Interviewer: The target is a BspA family leucine-rich repeat surface protein: MKQIIVENKQHLLELLKDENLDLLSLDISKLDDLSEVFKGSKRKNFSGIGTWDTSNVKNMREMFAYAEHFNENIND

The starting nanobody, numbered sequentially along its chain, is: EVKLVESGGGLVQPGGSLRLSCAASGSVGNFFDVGWYRQTPGKQRDLVADIDIDGDTAYGDSVKGRFTISRDNTKNTVYLQMNSLKPEDTAVYYCYGILRSLKFYWGQGTQVTVSS

This is the structural model for those sequences.
Amino acid sequence: MKQIIVENKQHLLELLKDENLDLLSLDISKLDDLSEVFKGSKRKNFSGIGTWDTSNVKNMREMFAYAEHFNENIND
Amino acid sequence: EVKLVESGGGLVQPGGSLRLSCAASGSVGNFFDVGWYRQTPGKQRDLVADIDIDGDTAYGDSVKGRFTISRDNTKNTVYLQMNSLKPEDTAVYYCYGILRSLKFYWGQGTQVTVSS
Repeated sequence: MKQIIVENKQHLLELLKDENLDLLSLDISKLDDLSEVFKGSKRKNFSGIGTWDTSNVKNMREMFAYAEHFNENIND
Repeated sequence: EVKLVESGGGLVQPGGSLRLSCAASGSVGNFFDVGWYRQTPGKQRDLVADIDIDGDTAYGDSVKGRFTISRDNTKNTVYLQMNSLKPEDTAVYYCYGILRSLKFYWGQGTQVTVSS
């Protein structure tokens, strides 16, 4: 169940400072810009990201750039 | 199983040109964002170029004006035209793509070596 309604990109960036935050808990459906939101991230677990509603997103540029543990396919 | 397959790498003299291609194998829709990173040993992968589904591009500072990215959505293929190559461009070049569902794919890499 989504527990946190993310209001804007800055709100998302503040939440993601906790690299252990459960991504399943985030409702990002209002956002149109996910560019760079995991840039340089040291997060090891991206579980839950597949539940995000990206239908309004227009920009994913560099979303995972320099992410230390994102160099492998995460689709498994 | 979806895989990205790079081609076009190799050895070239300084000032030369290469054209890289990256094609998706398997059944996958068009990538929302697709492009190229490069990596030298012991360093992180650096952005070279990307292009989104609307055709908007971005380039790393060190390649602006020399490299051009393009995509063919009917073939689900991305191209990188590399002109005026310098020894500093020597690296393994990785294709990447991301779907709207946030599924993310890397290619296996192709070596580009710029040396006289």

Designer: Every structure and effect on binding here comes from a prediction model, so each is a plausible guess rather than a measurement.

Interviewer: What does p.Asp33Glu + p.Phe104Tyr do, in CDR1 and CDR3?

Designer: Predicted binding is essentially unchanged. Glu33 reaches further than Asp, forming a salt bridge and a backbone hydrogen bond with the target's Arg61. Tyr104 keeps the old ring's contacts with target Phe64, Phe70 and Asn75. The added bonds bring no clear gain, so the start remains the running best.

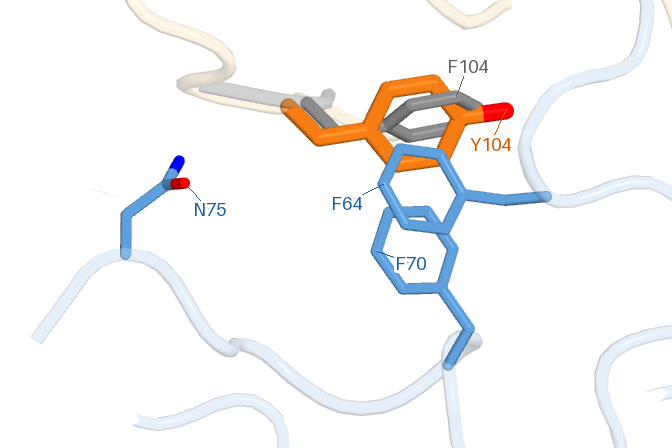
The p.Phe104Tyr edit beside target Phe64, Phe70 and Asn75, with the old side chain gray, the new one orange and target residues blue. Each close-up shows one of several predicted models, with close polar atoms joined by dashes; only those that persist from model to model count as bonds in the text.

Interviewer: How about p.Thr57Gln + p.Leu102Asp + p.Tyr105Leu?

Designer: Computed binding goes down sharply, and the model cannot place the nanobody reliably. In the running best, CDR3's Leu102 nestles among target Ile49, Trp52, Thr54, Met60 and Met63. Burying a charge in that largely hydrophobic patch is probably costly, though the other edits may contribute.

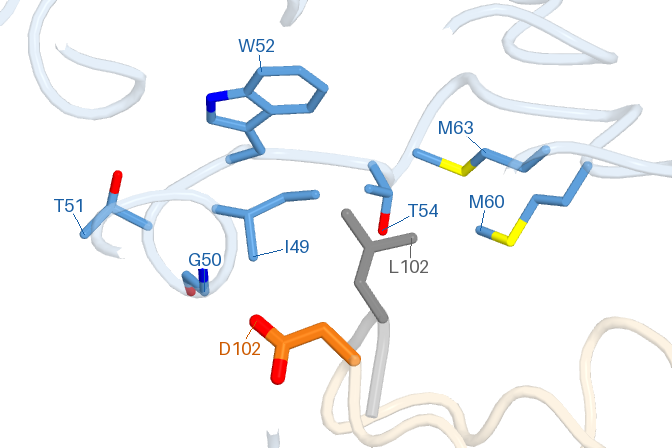
The p.Leu102Asp edit laid onto the earlier pose, near target Ile49, Trp52, Thr54, Met60 and Met63.

Interviewer: And p.Asp52Ser + p.Leu102Ile?

Designer: It scores level with the running best and is not kept. Ile102 occupies much the same patch, trading target Met60 for Phe64. In CDR2, Ser52 gives up a salt bridge to target Arg61, which suggests that this particular bridge is dispensable.

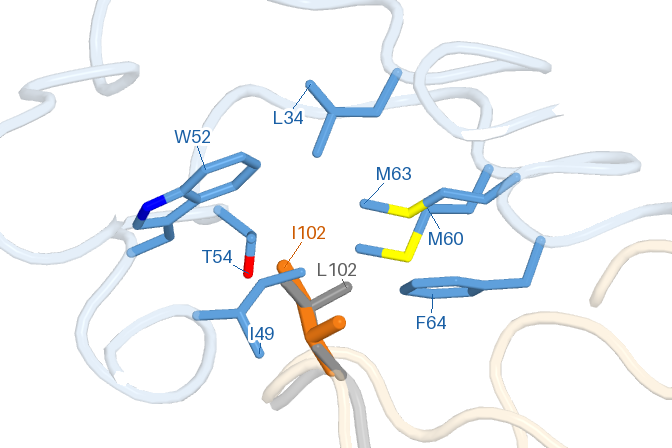
The p.Leu102Ile edit among target Ile49, Trp52, Thr54, Met60, Met63 and Phe64.

Interviewer: What happens with p.Phe32Glu + p.Thr57Val?

Designer: The design is far less likely to bind, by the model, and has no dependable pose. CDR1's Phe32 lies against target Lys58, Asn59 and Met60, and glutamate would be a poor substitute for that broad nonpolar face. CDR2's Thr57 only grazes target Arg61, but its replacement could matter too.

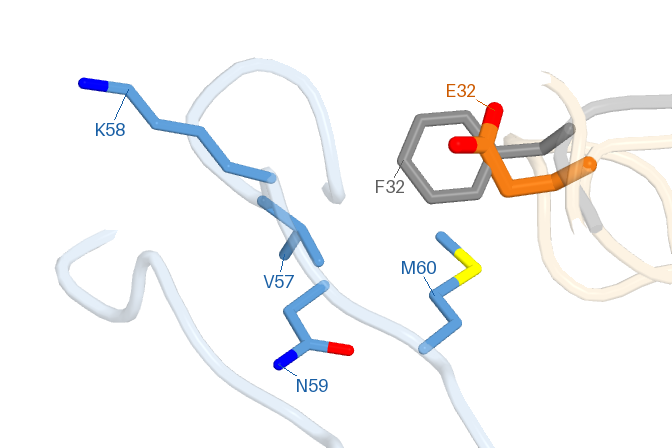
The p.Phe32Glu edit near target Val57, Lys58, Asn59 and Met60.

Interviewer: Where does p.Thr57Ile + p.Leu102Phe + p.Lys103Arg land?

Designer: Far below the running best, with the binding position uncertain. Phenylalanine may be too bulky for the patch that accommodates leucine or isoleucine. However, the design also changes Thr57 and CDR3's Lys103, which rests on target Asn75, so the cause is unresolved.

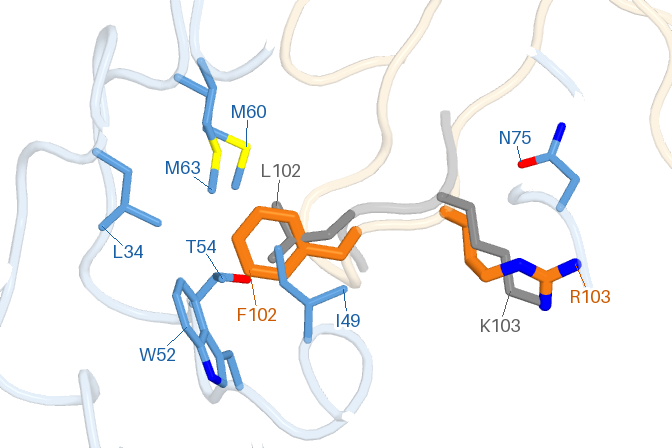
The p.Leu102Phe + p.Lys103Arg edits with target Ile49, Trp52, Met60, Met63 and Asn75.

Interviewer: What about p.Asp50Thr + p.Ser101Thr + p.Tyr105Arg?

Designer: Predicted binding is reduced, and the pose shifts. CDR2's Asp50 forms a salt bridge with target Arg61, whereas neutral Thr50 makes no lasting contact. Thr101 and Arg105 in CDR3 only skim the target, while the binder's Phe32 slides from target Lys58 and Asn59 to Met63 and Phe64. Losing the charge pair plausibly loosens the arrangement.

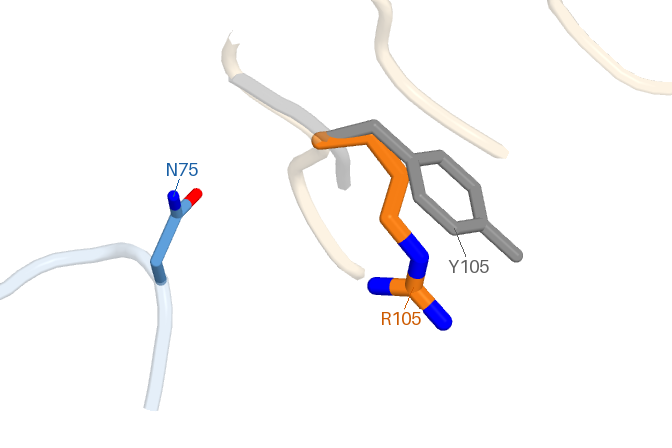
The p.Tyr105Arg edit near target Asn75, with the old binder laid onto the new pose.

Interviewer: How does p.Thr57Ser + p.Lys103Met + p.Tyr105Ser fare?

Designer: Computed binding falls steeply. Met103 only brushes target Ile74 and Asn75, and Ser105 loses tyrosine's light contact with Asn73 and Asn75. Target Arg61 also loses its salt bridge to the binder's Asp50 and its hydrogen bond to the Asp56 backbone. Thr57 might help shape CDR2 for those bonds, though no design isolates it.

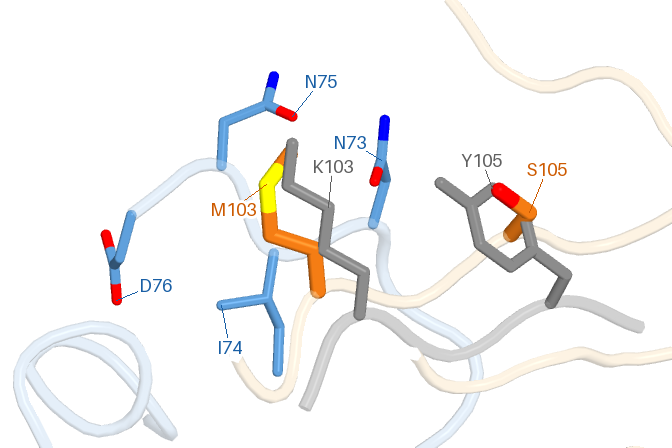
The p.Lys103Met + p.Tyr105Ser edits beside target Asn73, Ile74, Asn75 and Asp76.

Interviewer: What comes of p.Asp33Leu + p.Tyr59Trp + p.Lys103Ser?

Designer: Predicted binding is improved, and this becomes the running best, with all three edits carried forward. Where Asp33 hardly reaches target Arg61, Leu33 sits against both Met60 and Arg61. Methionine and arginine's hydrocarbon stem suit a nonpolar neighbor, a likely source of the gain. Still, the edits come together: CDR2 position 59 stays clear of the target, and Ser103 makes lighter contact with target Asn75 than lysine does.

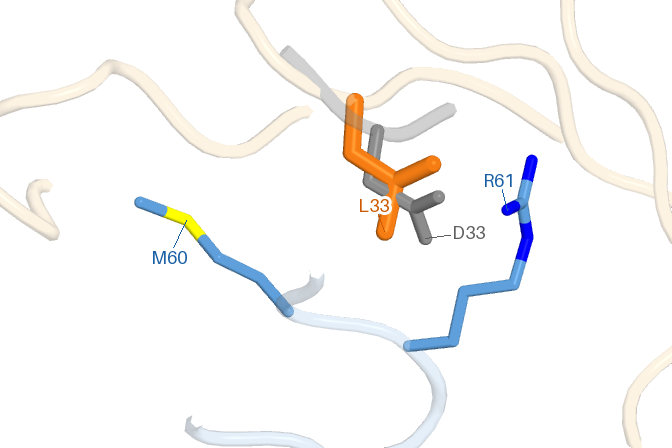
The p.Asp33Leu edit beside target Met60 and Arg61.

Interviewer: From there, what does p.Ile53Asp + p.Ala58Glu do in CDR2?

Designer: It scores below the running best. Glu58 keeps alanine's contact with target Arg61 and adds a salt bridge, but it also comes close to the negatively charged target Glu62. Repulsion may outweigh the new bridge. Position 53 has no stable target contact either way, so any effect there is probably indirect.

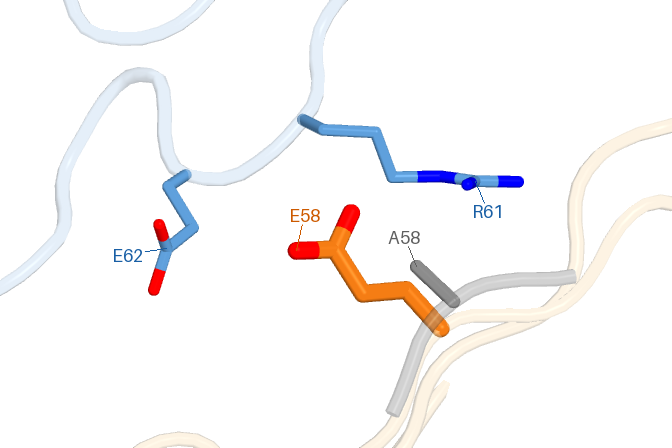
The p.Ala58Glu edit beside target Arg61 and Glu62.

Interviewer: And p.Asp52Asn + p.Ile98Leu + p.Phe104Met?

Designer: Computed binding holds about steady, so the running best stays. Asn52, like the aspartate now, is peripheral to target Arg61. CDR3's Leu98 meets target Met60 more closely, while Met104 still covers Phe64 and Phe70 but loses the backbone hydrogen bond to Asn75. Small gains and losses may cancel.

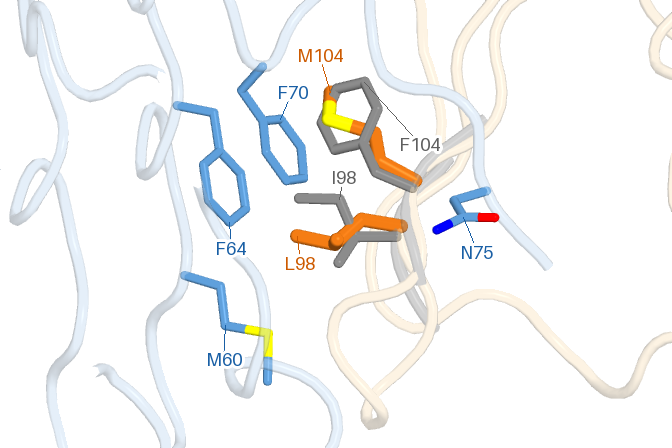
The p.Ile98Leu + p.Phe104Met edits with target Met60, Phe64, Phe70 and Asn75.

Interviewer: What is the result of p.Asp56Trp + p.Leu102His?

Designer: By the model, it is much less likely to bind, and it adopts a different pose. His102 leaves the hydrophobic patch for target Asp18 and Asn20. CDR2's Trp56 drifts toward target Glu14 and Lys17, abandoning the backbone bond to Arg61. A polar ring at 102 and bulk at 56 could each disfavor the original site.

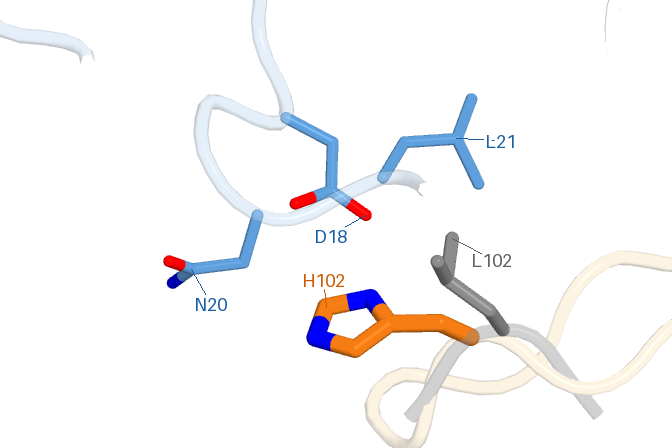
The p.Leu102His edit near target Asp18, Asn20 and Leu21, with the old binder laid onto the new pose.

Interviewer: How about p.Asp50Asn + p.Thr57Ser + p.Tyr105Ala?

Designer: Predicted binding is greatly reduced, with no trustworthy pose. Asn50 keeps aspartate's shape but lacks the charge for a salt bridge to target Arg61. That fits the earlier loss with Thr50, although the binder's Thr57 and Tyr105 are also replaced here.

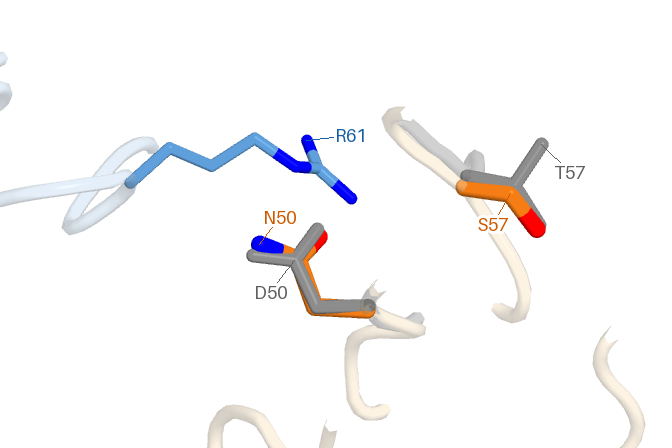
The p.Asp50Asn + p.Thr57Ser edits laid onto the earlier pose, beside target Arg61.

Interviewer: What does p.Arg100Ser + p.Tyr105Phe do in CDR3?

Designer: Computed binding goes down. Arg100's side chain hydrogen-bonds to the backbone of target Thr54 and Val57. Serine appears too short for that, and only its own backbone bond to Thr54 remains. Phe105 brushes target Asn75 as tyrosine does, so I suspect the lost arginine, though the binder's Leu33 also slips off target Met60.

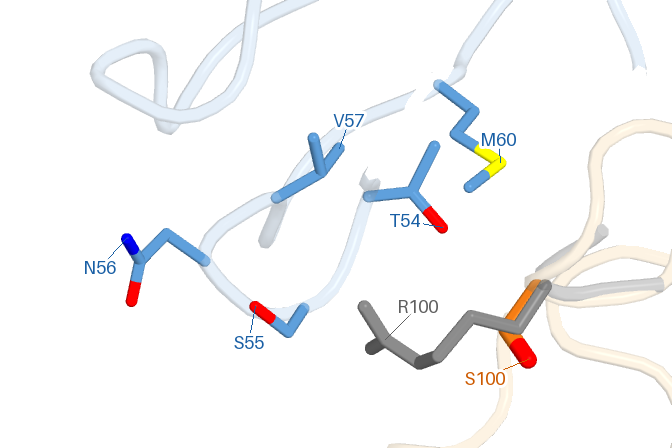
The p.Arg100Ser edit beside target Thr54, Ser55, Asn56, Val57 and Met60.

Interviewer: And p.Leu33Asn + p.Asp56Glu?

Designer: This design is less likely to bind, by the model. Polar Asn33 makes only glancing contact with target Met60 and Arg61, and Glu56 loses the backbone hydrogen bond to Arg61. Some of the starting design's contacts return elsewhere without compensating. That is consistent with leucine being useful at 33, though either edit could be responsible.

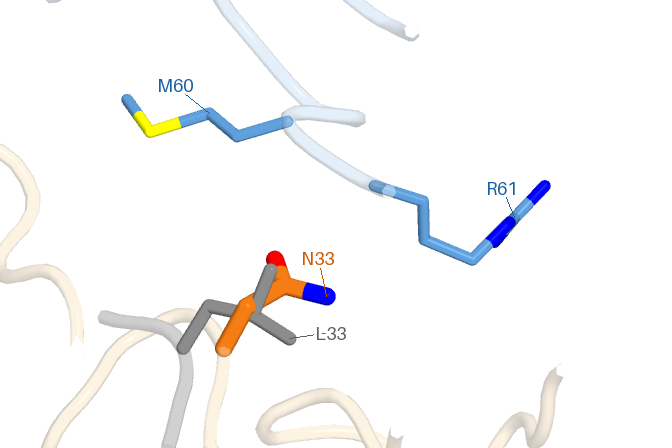
The p.Leu33Asn edit beside target Met60 and Arg61.

Interviewer: What happens with p.Ser101Gly + p.Phe104His?

Designer: It scores above the running best and replaces it, so both edits are carried forward. His104 keeps contact with target Phe64 and exchanges Phe70 and Asn75 for Asn73 and Ile74. It hydrogen-bonds to the backbone of target Glu72 and pairs backbone to backbone with Ile74. The binder's Tyr37 and Tyr96 now meet target Phe70, and its Arg45 meets Asn71. A ring that can hydrogen-bond seems suited to this exposed backbone, while Gly101, with little contact itself, may help the loop settle.

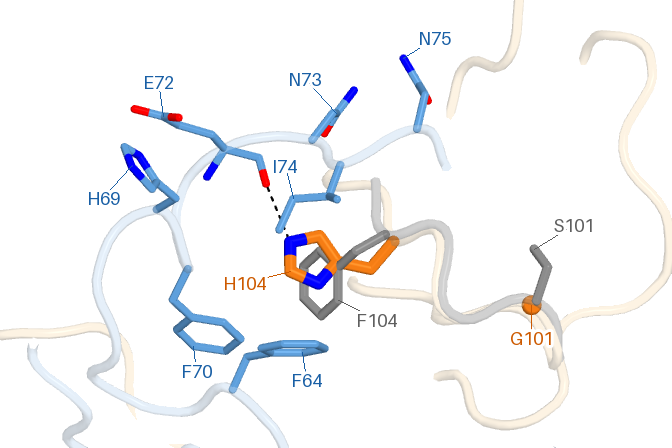
The p.Ser101Gly + p.Phe104His edits with target Phe64, Phe70, Glu72, Asn73, Ile74 and Asn75.

Interviewer: How does p.Ile98Val + p.Tyr105Ile compare?

Designer: Predicted binding is sharply reduced. In the running best, Ile98 touches target Met60 and Phe64, and Tyr105 lies along Asn73 and Asn75, hydrogen-bonding to the latter. Both smaller replacements lose most of that contact, and the binder's Arg100 loses its bonds to the backbone of target Thr54 and Val57. CDR3 may be loosening as a whole.

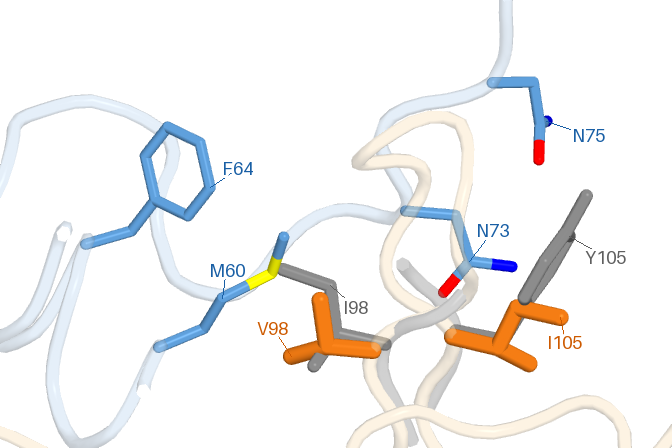
The p.Ile98Val + p.Tyr105Ile edits with target Met60, Phe64, Asn73 and Asn75.

Interviewer: What about p.Ala58Thr + p.Ser103Pro?

Designer: It scores far below the running best, and the model settles on no reliable pose. Ser103 now hydrogen-bonds to the backbone of target Asp76, and proline would remove its hydroxyl and constrain the loop. Threonine could also crowd target Arg61 where the small Ala58 fits.

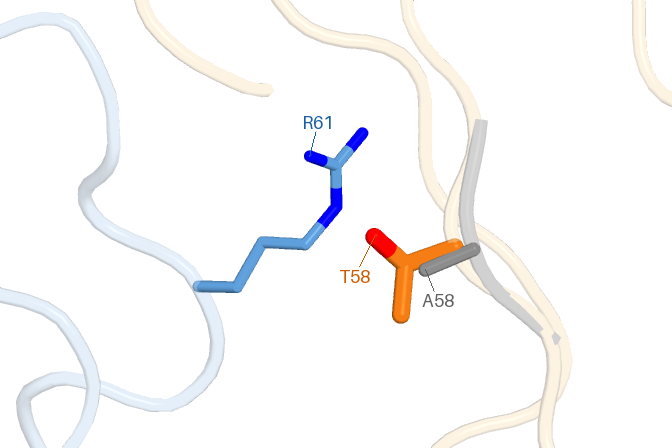
The p.Ala58Thr edit laid onto the earlier pose, beside target Arg61.

Interviewer: And p.Phe32Leu + p.Leu33Gln + p.His104Ile?

Designer: Computed binding drops heavily, again without a credible pose. The edits remove the ring against target Lys58 and Met60, the nonpolar side chain on Arg61, and the histidine that bonds to the Glu72 backbone. Any of these losses could contribute.

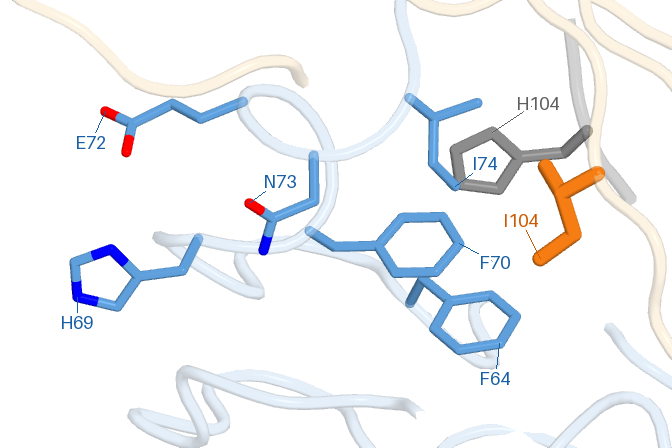
The p.His104Ile edit near target Phe64, Phe70, Glu72, Asn73 and Ile74.

Interviewer: Which design is best overall?

Designer: The one carrying p.Asp33Leu + p.Tyr59Trp + p.Ser101Gly + p.Lys103Ser + p.Phe104His. It scores far above the start, with a confidently predicted interface.

Its sequence is: EVKLVESGGGLVQPGGSLRLSCAASGSVGNFFLVGWYRQTPGKQRDLVADIDIDGDTAWGDSVKGRFTISRDNTKNTVYLQMNSLKPEDTAVYYCYGILRGLSHYWGQGTQVTVSS

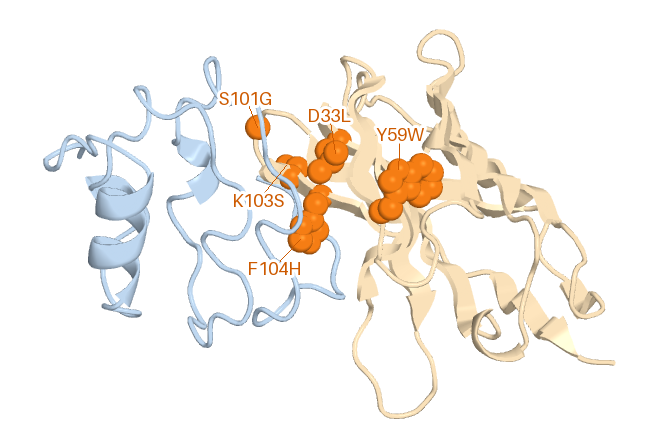
The final complex, with the target pale blue, the binder pale orange and side chains that differ from the start as orange spheres.

Interviewer: What does this target want from a binder?

Designer: The predictions favor an aliphatic side chain, leucine or isoleucine, at binder position 102, in the patch around target Ile49, Trp52 and Met63. Around target Met60, they favor aromatic Phe32 and a nonpolar residue of Ile98's size. Target Arg61 suits the binder's acidic Asp50, nonpolar Leu33 and small Ala58, along with the backbone bond from Asp56.

The target's exposed backbone offers further anchors. The binder's long Arg100 reaches the stretch from Thr54 to Val57, while its His104 and Ser103 bond to the stretch from Glu72 to Asp76, with Tyr105 alongside. The binder's Tyr37, Tyr96 and framework Trp106 cover target Phe70.

The predictions disfavor charged or ring-shaped residues at binder position 102, loss of the charge at 50, an acid near target Glu62, and proline at 103. Extra salt bridges to Arg61 bring no evident benefit. Every design replacing the binder's Thr57 or Tyr105 scores lower, so both are best retained. These edits are always tested in combination, so each preference remains an inference.